# Nanobody mutations at the interface with a cytochrome b5 heme-binding domain

Target, cytochrome b5 heme-binding domain-containing protein from Mesangiospermae: MAAELTAAQLRAYDGSDPSKPIYVSVRGKVYDVTSGRGFYGPGGAYAIFAGREASRALGKMSKDDADVSGDLSGLSDKELGVLADWETKFQAKYPVVARLTE

Starting nanobody, numbered sequentially along the chain: DVQLVESGGGLVQPGGSLRLSCAASGFTGPIDMEGWFRQAPGKEREFIGSIFVRFKTPFYAVSEKGRFTISRDNSKNTLYLQMNSLRPEDTAVYYCAADVGSSPGDAFDYWGQGTLVTVSS

Co-folded model of the target and the binder:
């Protein structure tokens, strides 16, 4: 795998174009969550994360748009543990297709 | 055998509250995540929210408006859905589901039979 995506490029994979896969980045690894489109596709419970780096929001279990980012500053040990559980679930269920670059 | 059994459904007036329970039994390993869903007559099944069992931290569907609370009592292996300010449109069969982390995709591995909630005067 040689693919890298910027945050701007990642946004093209937000589920709005049904001909494209749906991607979510967690801790800088970009997962293809297309098989989970019931959750990540338009109108889905996790649609806010599609095409985005979601680590902070996942750790905080937040649906606030301002928390959809890779900024882990200020997260408690419990929140970091929740993020690790999410990361484990993504690794078990979805293929990694790219790394998110700065 | 693995079972999820919902209870606590019934008839309630608009504005009322109910607490649903989902008792899990027969699992040979840990449950990773549990969720609540509902299906109203003639509608598609709707995700309400989920919880990681280890940390008991809930996550709610974006459409959830703060009337419902998910919690879990790990000593009783029981998931709860507290529903407040109920409206007639909340009438549905409510299901719990469990994910043990082995299935690909977003499918939950096990499902309960459901419990009916009717909100009517």
């Amino acid at each position: 795998m040689a693919a890298e995506l910027t945050a701007a490029q990642l946004r093209a994979y937000d589920g709005s174009d049904p001909s494209k896969p749906i991607y979510v980045s967690v801790r800088g690894k970009v997962y293809d969550v297309t098989s989970g489109r019931g959750f990540y596709g338009p109108g889905g419970a996790y649609a806010i994360f599609a095409g985005r780096e979601a680590s902070r929001a996942l750790g905080k279990m937040s649906k606030d748009d301002a928390d959809v980012s890779g900024d882990l500053s200020g997260l408690s040990d419990k929140e970091l543990g929740v993020l690790a559980d999410w990361e484990t679930k993504f690794q078990a269920k979805y293929p990694v297709v790219a790394r998110l670059t700065e | 055998d693995v079972q999820l059994v919902e209870s606590g459904g019934g008839l309630v007036q608009p504005g009322g509250s109910l607490r649903l329970s989902c008792a899990a039994s027969g699992f040979t390993g840990p449950i990773d995540m549990e969720g609540w869903f509902r299906q109203a007559p003639g509608k598609e099944r709707e995700f309400i929210g989920s919880i990681f069992v280890r940390f008991k931290t809930p996550f709610y569907a974006v459409s959830e408006k703060g009337r419902f609370t998910i919690s879990r009592d790990n000593s009783k292996n029981t998931l709860y859905l507290q529903m407040n300010s109920l409206r007639p449109e909340d009438t549905a069969v409510y299901y719990c589901a469990a994910d043990v982390g082995s299935s690909p995709g977003d499918a939950f591995d096990y499902w309960g039979q459901g419990t009916l909630v009717t909100v009517s005067s």

All structures and binding effects were predicted by computation, and experiments might show otherwise.

## 1. D106→N and F108→L

In the binder's CDR3, D106 lay against target G36 and F39, and F108 also touched F39. The design carrying D106→N and F108→L underperformed the starting nanobody in silico. It had no reliable binding geometry, although lost aromatic contact with F39 may have contributed.

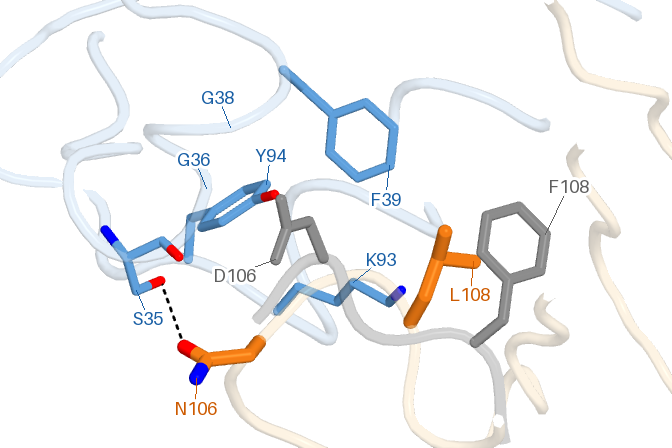
D106→N and F108→L, with old side chains gray, new ones orange and target residues, including G36 and F39, blue. The close-ups each come from a single predicted structure, whose polar contacts are dashed; the discussion ignores those that don't recur across predictions.

## 2. F55→N and F59→V

These mutations replaced CDR2 rings: F55 rested on target K78, G81, V82 and D85, and F59 on Y46, F49 and M61. The calculation disfavored the pair. No dependable contacts emerged, but the smaller side chains probably covered these surfaces less well.

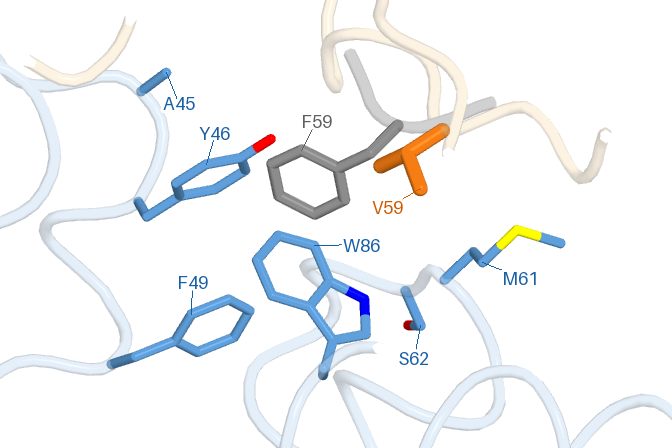
F59→V beside target Y46, F49 and M61.

## 3. F52→Y and G101→N

Binder F52 in CDR2 contacted target M61, D85, W86 and K89, whereas G101 in CDR3 had no consistent partner. Mutating them was predicted to diminish binding. The resulting placement was uncertain, so any cost of the added hydroxyl could not be separated from lost glycine flexibility.

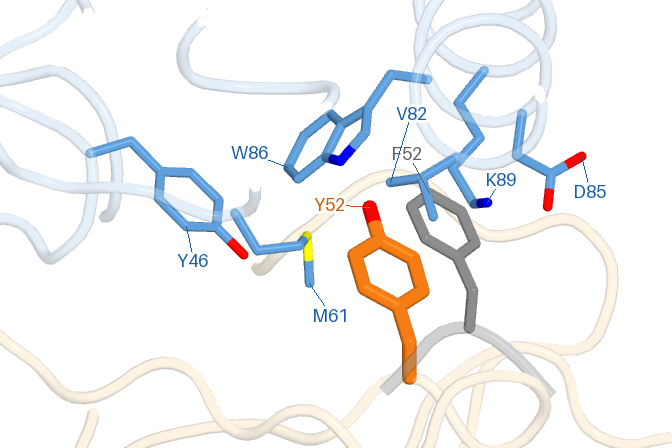
F52→Y among target M61, D85, W86 and K89.

## 4. R54→H and F59→V

CDR2 residue R54 formed a salt bridge with target D85, while binder F59 covered the Y46, F49 and M61 patch. With histidine and valine there, the modelled interface deteriorated. New contacts were unresolved, but a shorter, mostly neutral histidine would be unlikely to preserve the bridge.

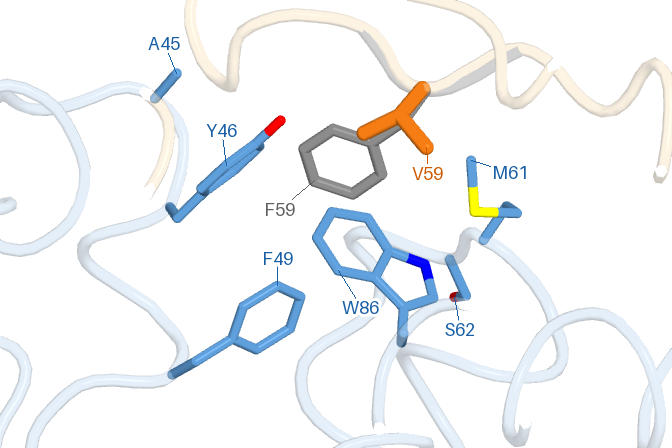
F59→V overlaid on the earlier pose, near target Y46, F49 and M61.

## 5. F52→Y and D106→S

This design added a hydroxyl to the binder ring beside target M61 and W86, and shortened the CDR3 residue touching target G36 and F39. It was disfavored by the calculation. The nanobody could not be placed reliably, though the hydroxyl may have suited its largely nonpolar surroundings poorly.

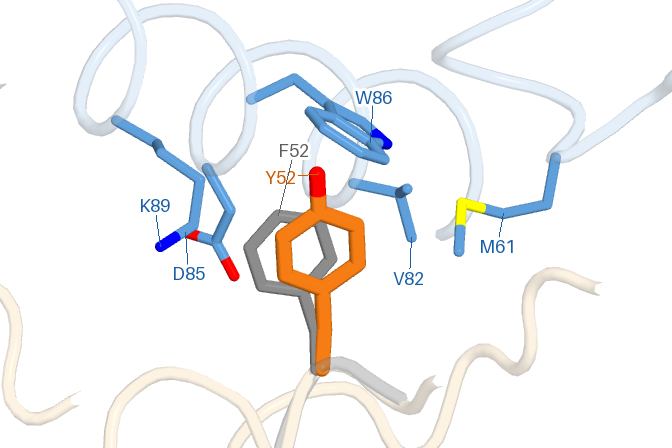
F52→Y superimposed on the earlier pose, with target M61, V82 and W86.

## 6. D99→N and S103→D

In CDR3, D99 formed salt bridges with target K89 and K93, and the S103 backbone hydrogen-bonded to K93. Moving the negative charge from position 99 to 103 was predicted to diminish binding. No trustworthy arrangement emerged; the lysines plausibly needed the carboxylate in its original place.

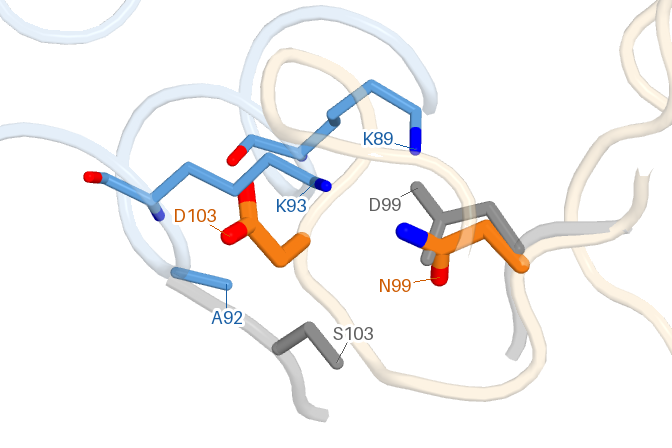
D99→N and S103→D on the earlier pose, with target K89, A92 and K93.

## 7. F59→Y and A107→Y

Tyrosines replaced binder F59, which sat against target Y46, F49 and M61, and CDR3 residue A107, which only grazed target K93. The design underperformed in silico. Its contacts remained uncertain, leaving added polarity at 59 and added bulk at 107 as possible causes.

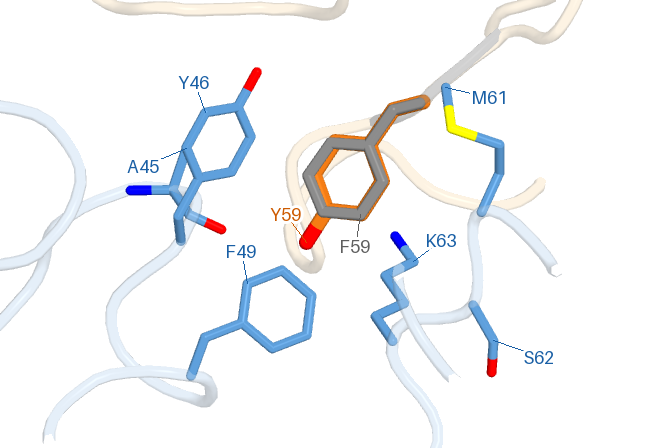
F59→Y laid over the earlier pose, beside target Y46, F49 and M61.

## 8. M33→Q and D106→W

M33 in CDR1 leaned on target W86 and K89, and binder D106 on target G36 and F39. The modelled interface deteriorated with glutamine and tryptophan. No binding mode was well defined; glutamine may have been too polar for W86, or tryptophan too large for its site.

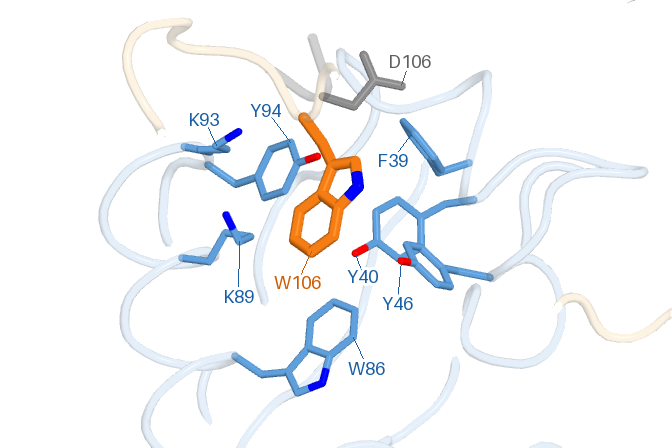
D106→W with target F39, Y40, K93 and Y94.

## 9. F52→Y and D106→E

Tyrosine at binder position 52, facing target M61 and W86, was paired with a longer acid at 106, which had touched target G36 and F39. The calculation disfavored this combination, and its geometry was unsettled. Repeated losses with F52→Y suggested an unwelcome hydroxyl, although the mutation was never tested alone.

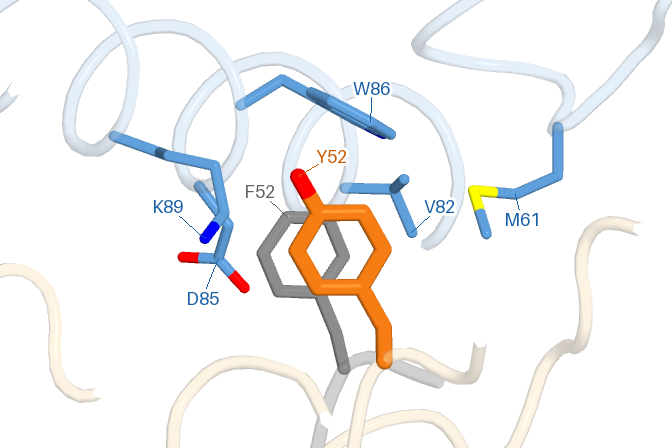
F52→Y near target M61, D85 and W86.

## 10. F52→I and S103→Y

A branched side chain replaced the binder ring against target M61, D85, W86 and K89, while tyrosine replaced the serine whose backbone bonded to target K93. Predicted binding diminished, leaving the starting nanobody as the best design so far. Without a credible placement, poor steric fit at either position was only a possible explanation.

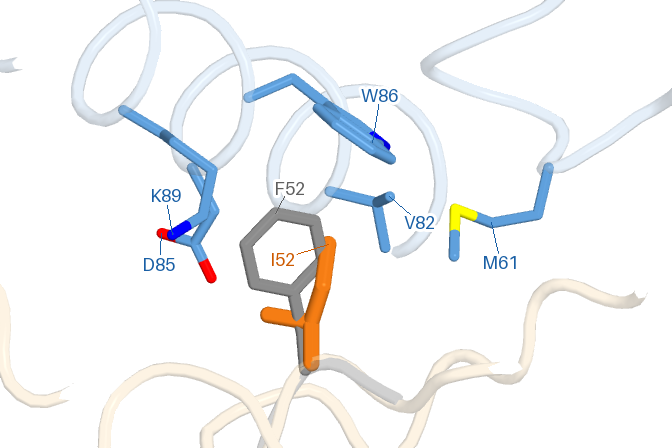
F52→I mapped onto the earlier pose, with target M61, D85 and W86.

## 11. G105→R and A107→E

In CDR3, G105 made a backbone hydrogen bond to target K93, which A107 scarcely reached. With arginine and glutamate, the modelled interface improved greatly, and both mutations were carried forward.

R105 touched target S35 and bonded to K93 backbone to backbone. E107 lay against target F39 and K89, formed a salt bridge and a backbone hydrogen bond with K89, and hydrogen-bonded to Y94. Glutamate's reach and charge probably suited this aromatic, lysine-rich site, although arginine's share was not isolated.

Elsewhere, binder F37 and F59 gained contact with target F39 and A45, respectively, while binder F52 lost K89 and A61 lost A45. Binder D32 gave up its salt bridge with K89 and sat near the like-charged target D85.

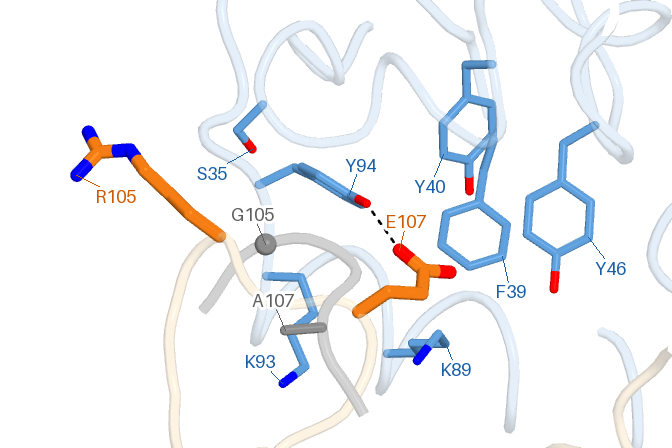
G105→R and A107→E with target S35, F39, K89, K93 and Y94.

## 12. R54→Y and S103→D

In the best design so far, R54 paired with target D85 and hydrogen-bonded to the G81 backbone, while binder S103 retained its backbone bond to target K93. The mutated design underperformed badly in silico. Its contacts could not be assigned, but tyrosine's inability to form a salt bridge was a likely factor.

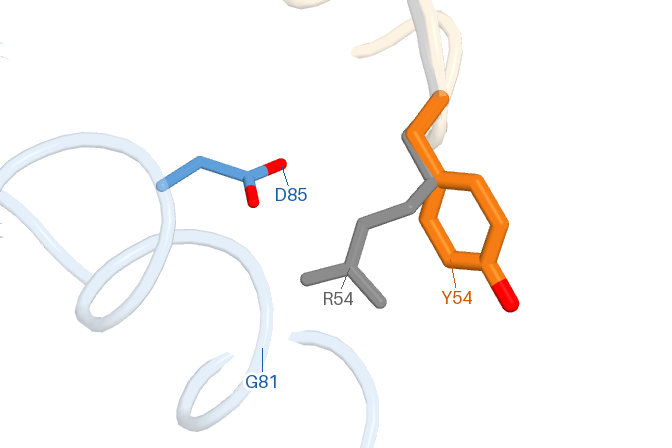
R54→Y overlaid on the earlier pose, beside target G81 and D85.

## 13. E107→I and D109→E

Binder E107 engaged target F39, K89 and Y94, and its CDR3 neighbor D109 formed a salt bridge with target K93. Their replacement was strongly disfavored by the calculation. No reliable complex emerged; isoleucine presumably forfeited the carboxylate's interactions, and the longer acid at 109 may have been misaligned.

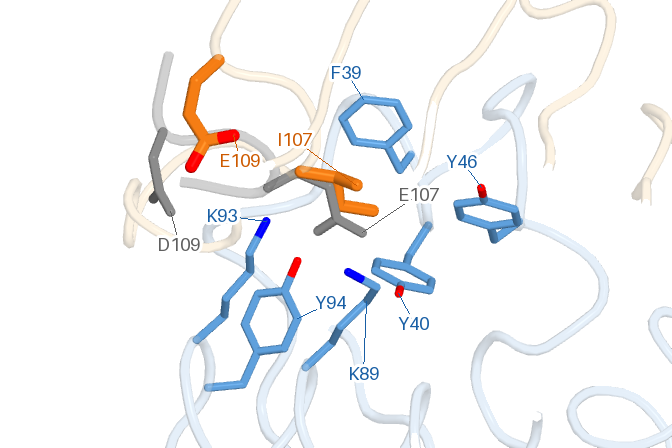
E107→I and D109→E near target F39, K89, K93 and Y94.

## 14. F59→Q and E107→Y

Glutamine replaced the binder ring spanning target A45, Y46, F49, M61 and K63, and tyrosine replaced the glutamate bonded to target K89 and Y94. The modelled interface deteriorated sharply. Placement was uncertain, consistent with losing a hydrophobic anchor and a charged one together.

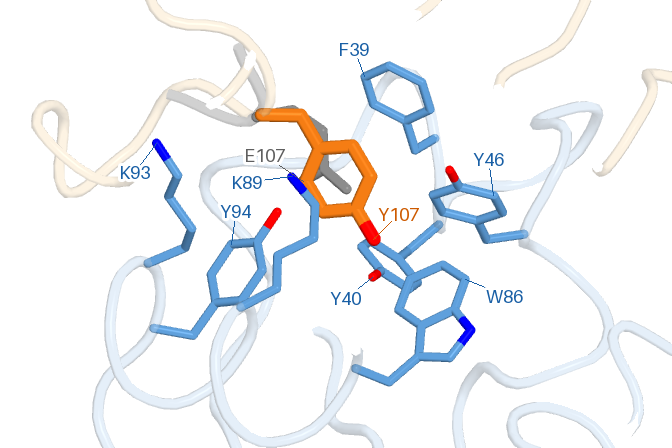
E107→Y on the earlier pose, among target F39, K89 and Y94.

## 15. D32→H and F52→M

D32 in CDR1 sat close to the negative charge of target D85, while binder F52 contacted target M61, V82, D85 and W86. These mutations were predicted to boost binding, and both were kept.

H32 only brushed target T88. M52 retained contact with M61, D85 and W86 but not V82, and binder F55 no longer touched D85. The gain may have come from relieving charge repulsion, from methionine's flexible nonpolar fit, or from both.

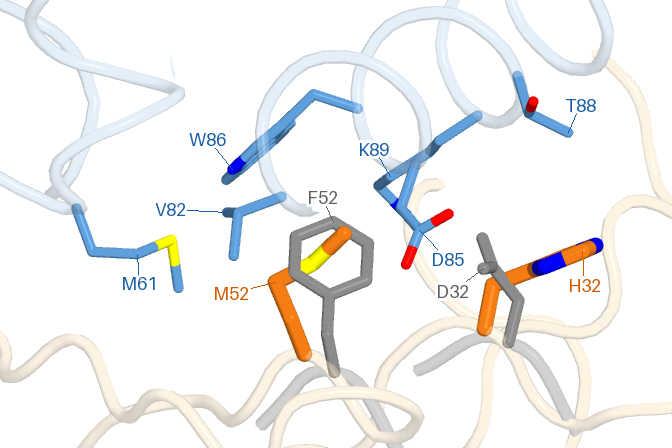
D32→H and F52→M with target M61, D85, W86 and T88.

## 16. S103→T and D106→T

By this stage, binder S103 and D106 both made backbone hydrogen bonds to target K93. The double-threonine design outperformed the best design so far in silico and replaced it. Both bonds persisted, so the contacts did not explain the gain; threonine's branching may have steadied CDR3.

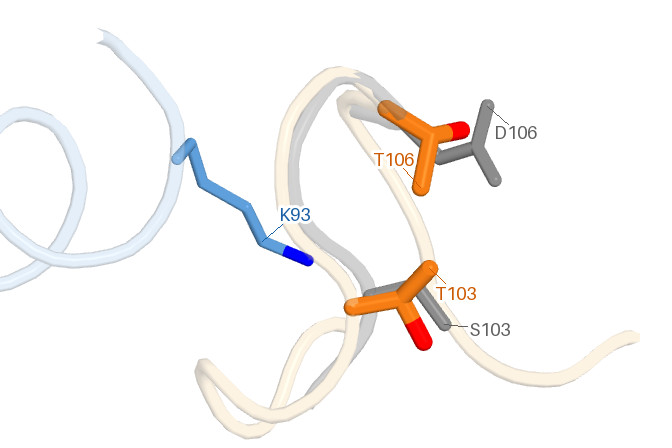
S103→T and D106→T beside target K93.

## 17. F59→Y and D99→G

Binder F59 covered the target patch around Y46, F49 and M61, while binder D99 formed salt bridges with target K89 and K93. Tyrosine and glycine were predicted to diminish binding greatly and were not kept. The new geometry was unresolved, but glycine removed the carboxylate, and the hydroxyl may have disturbed the hydrophobic patch.

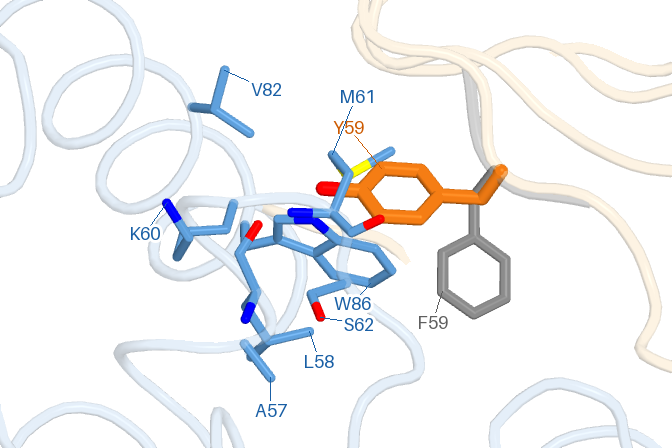
F59→Y superimposed on the earlier pose, near target L58, M61 and W86.

## The resulting design and the target's preferences

Design 16 was the overall best and far outperformed the starting nanobody in silico. It carried D32→H, F52→M, S103→T, G105→R, D106→T and A107→E.

Final sequence: DVQLVESGGGLVQPGGSLRLSCAASGFTGPIHMEGWFRQAPGKEREFIGSIMVRFKTPFYAVSEKGRFTISRDNSKNTLYLQMNSLRPEDTAVYYCAADVGSTPRTEFDYWGQGTLVTVSS

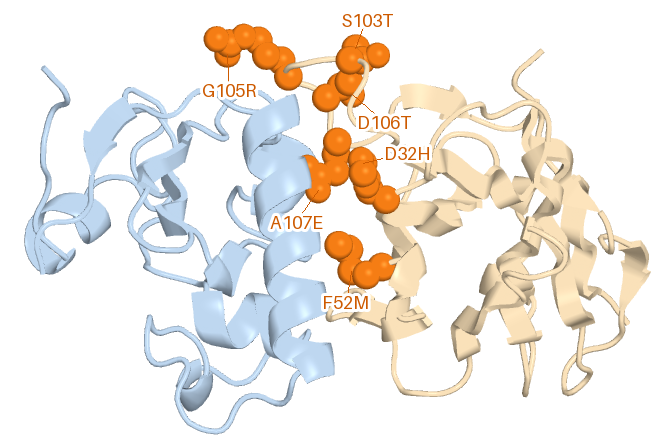
The whole final complex, with the target pale blue, the binder pale orange and side chains differing from the start as orange spheres.

Because mutations came in pairs, preferences at single positions remained inferences. The predictions favored nonpolar cover for the target's hydrophobic surface: binder F59 on Y46, F49 and M61, binder M33 and M52 against W86, binder F55 on V82, and binder F37, F47 and F108 around F39. They also favored complementary charges, with binder D99, E107 and D109 meeting target K89 and K93, and binder R54 meeting target D85. In CDR3, T103, R105 and T106 held target K93 through backbone hydrogen bonds.

The calculations disfavored designs that shrank F59 or made it polar, placed tyrosine or isoleucine at binder position 52, or removed the charge at 54, 99 or 107. They also suggested avoiding an unpaired acid at binder position 32, next to target D85.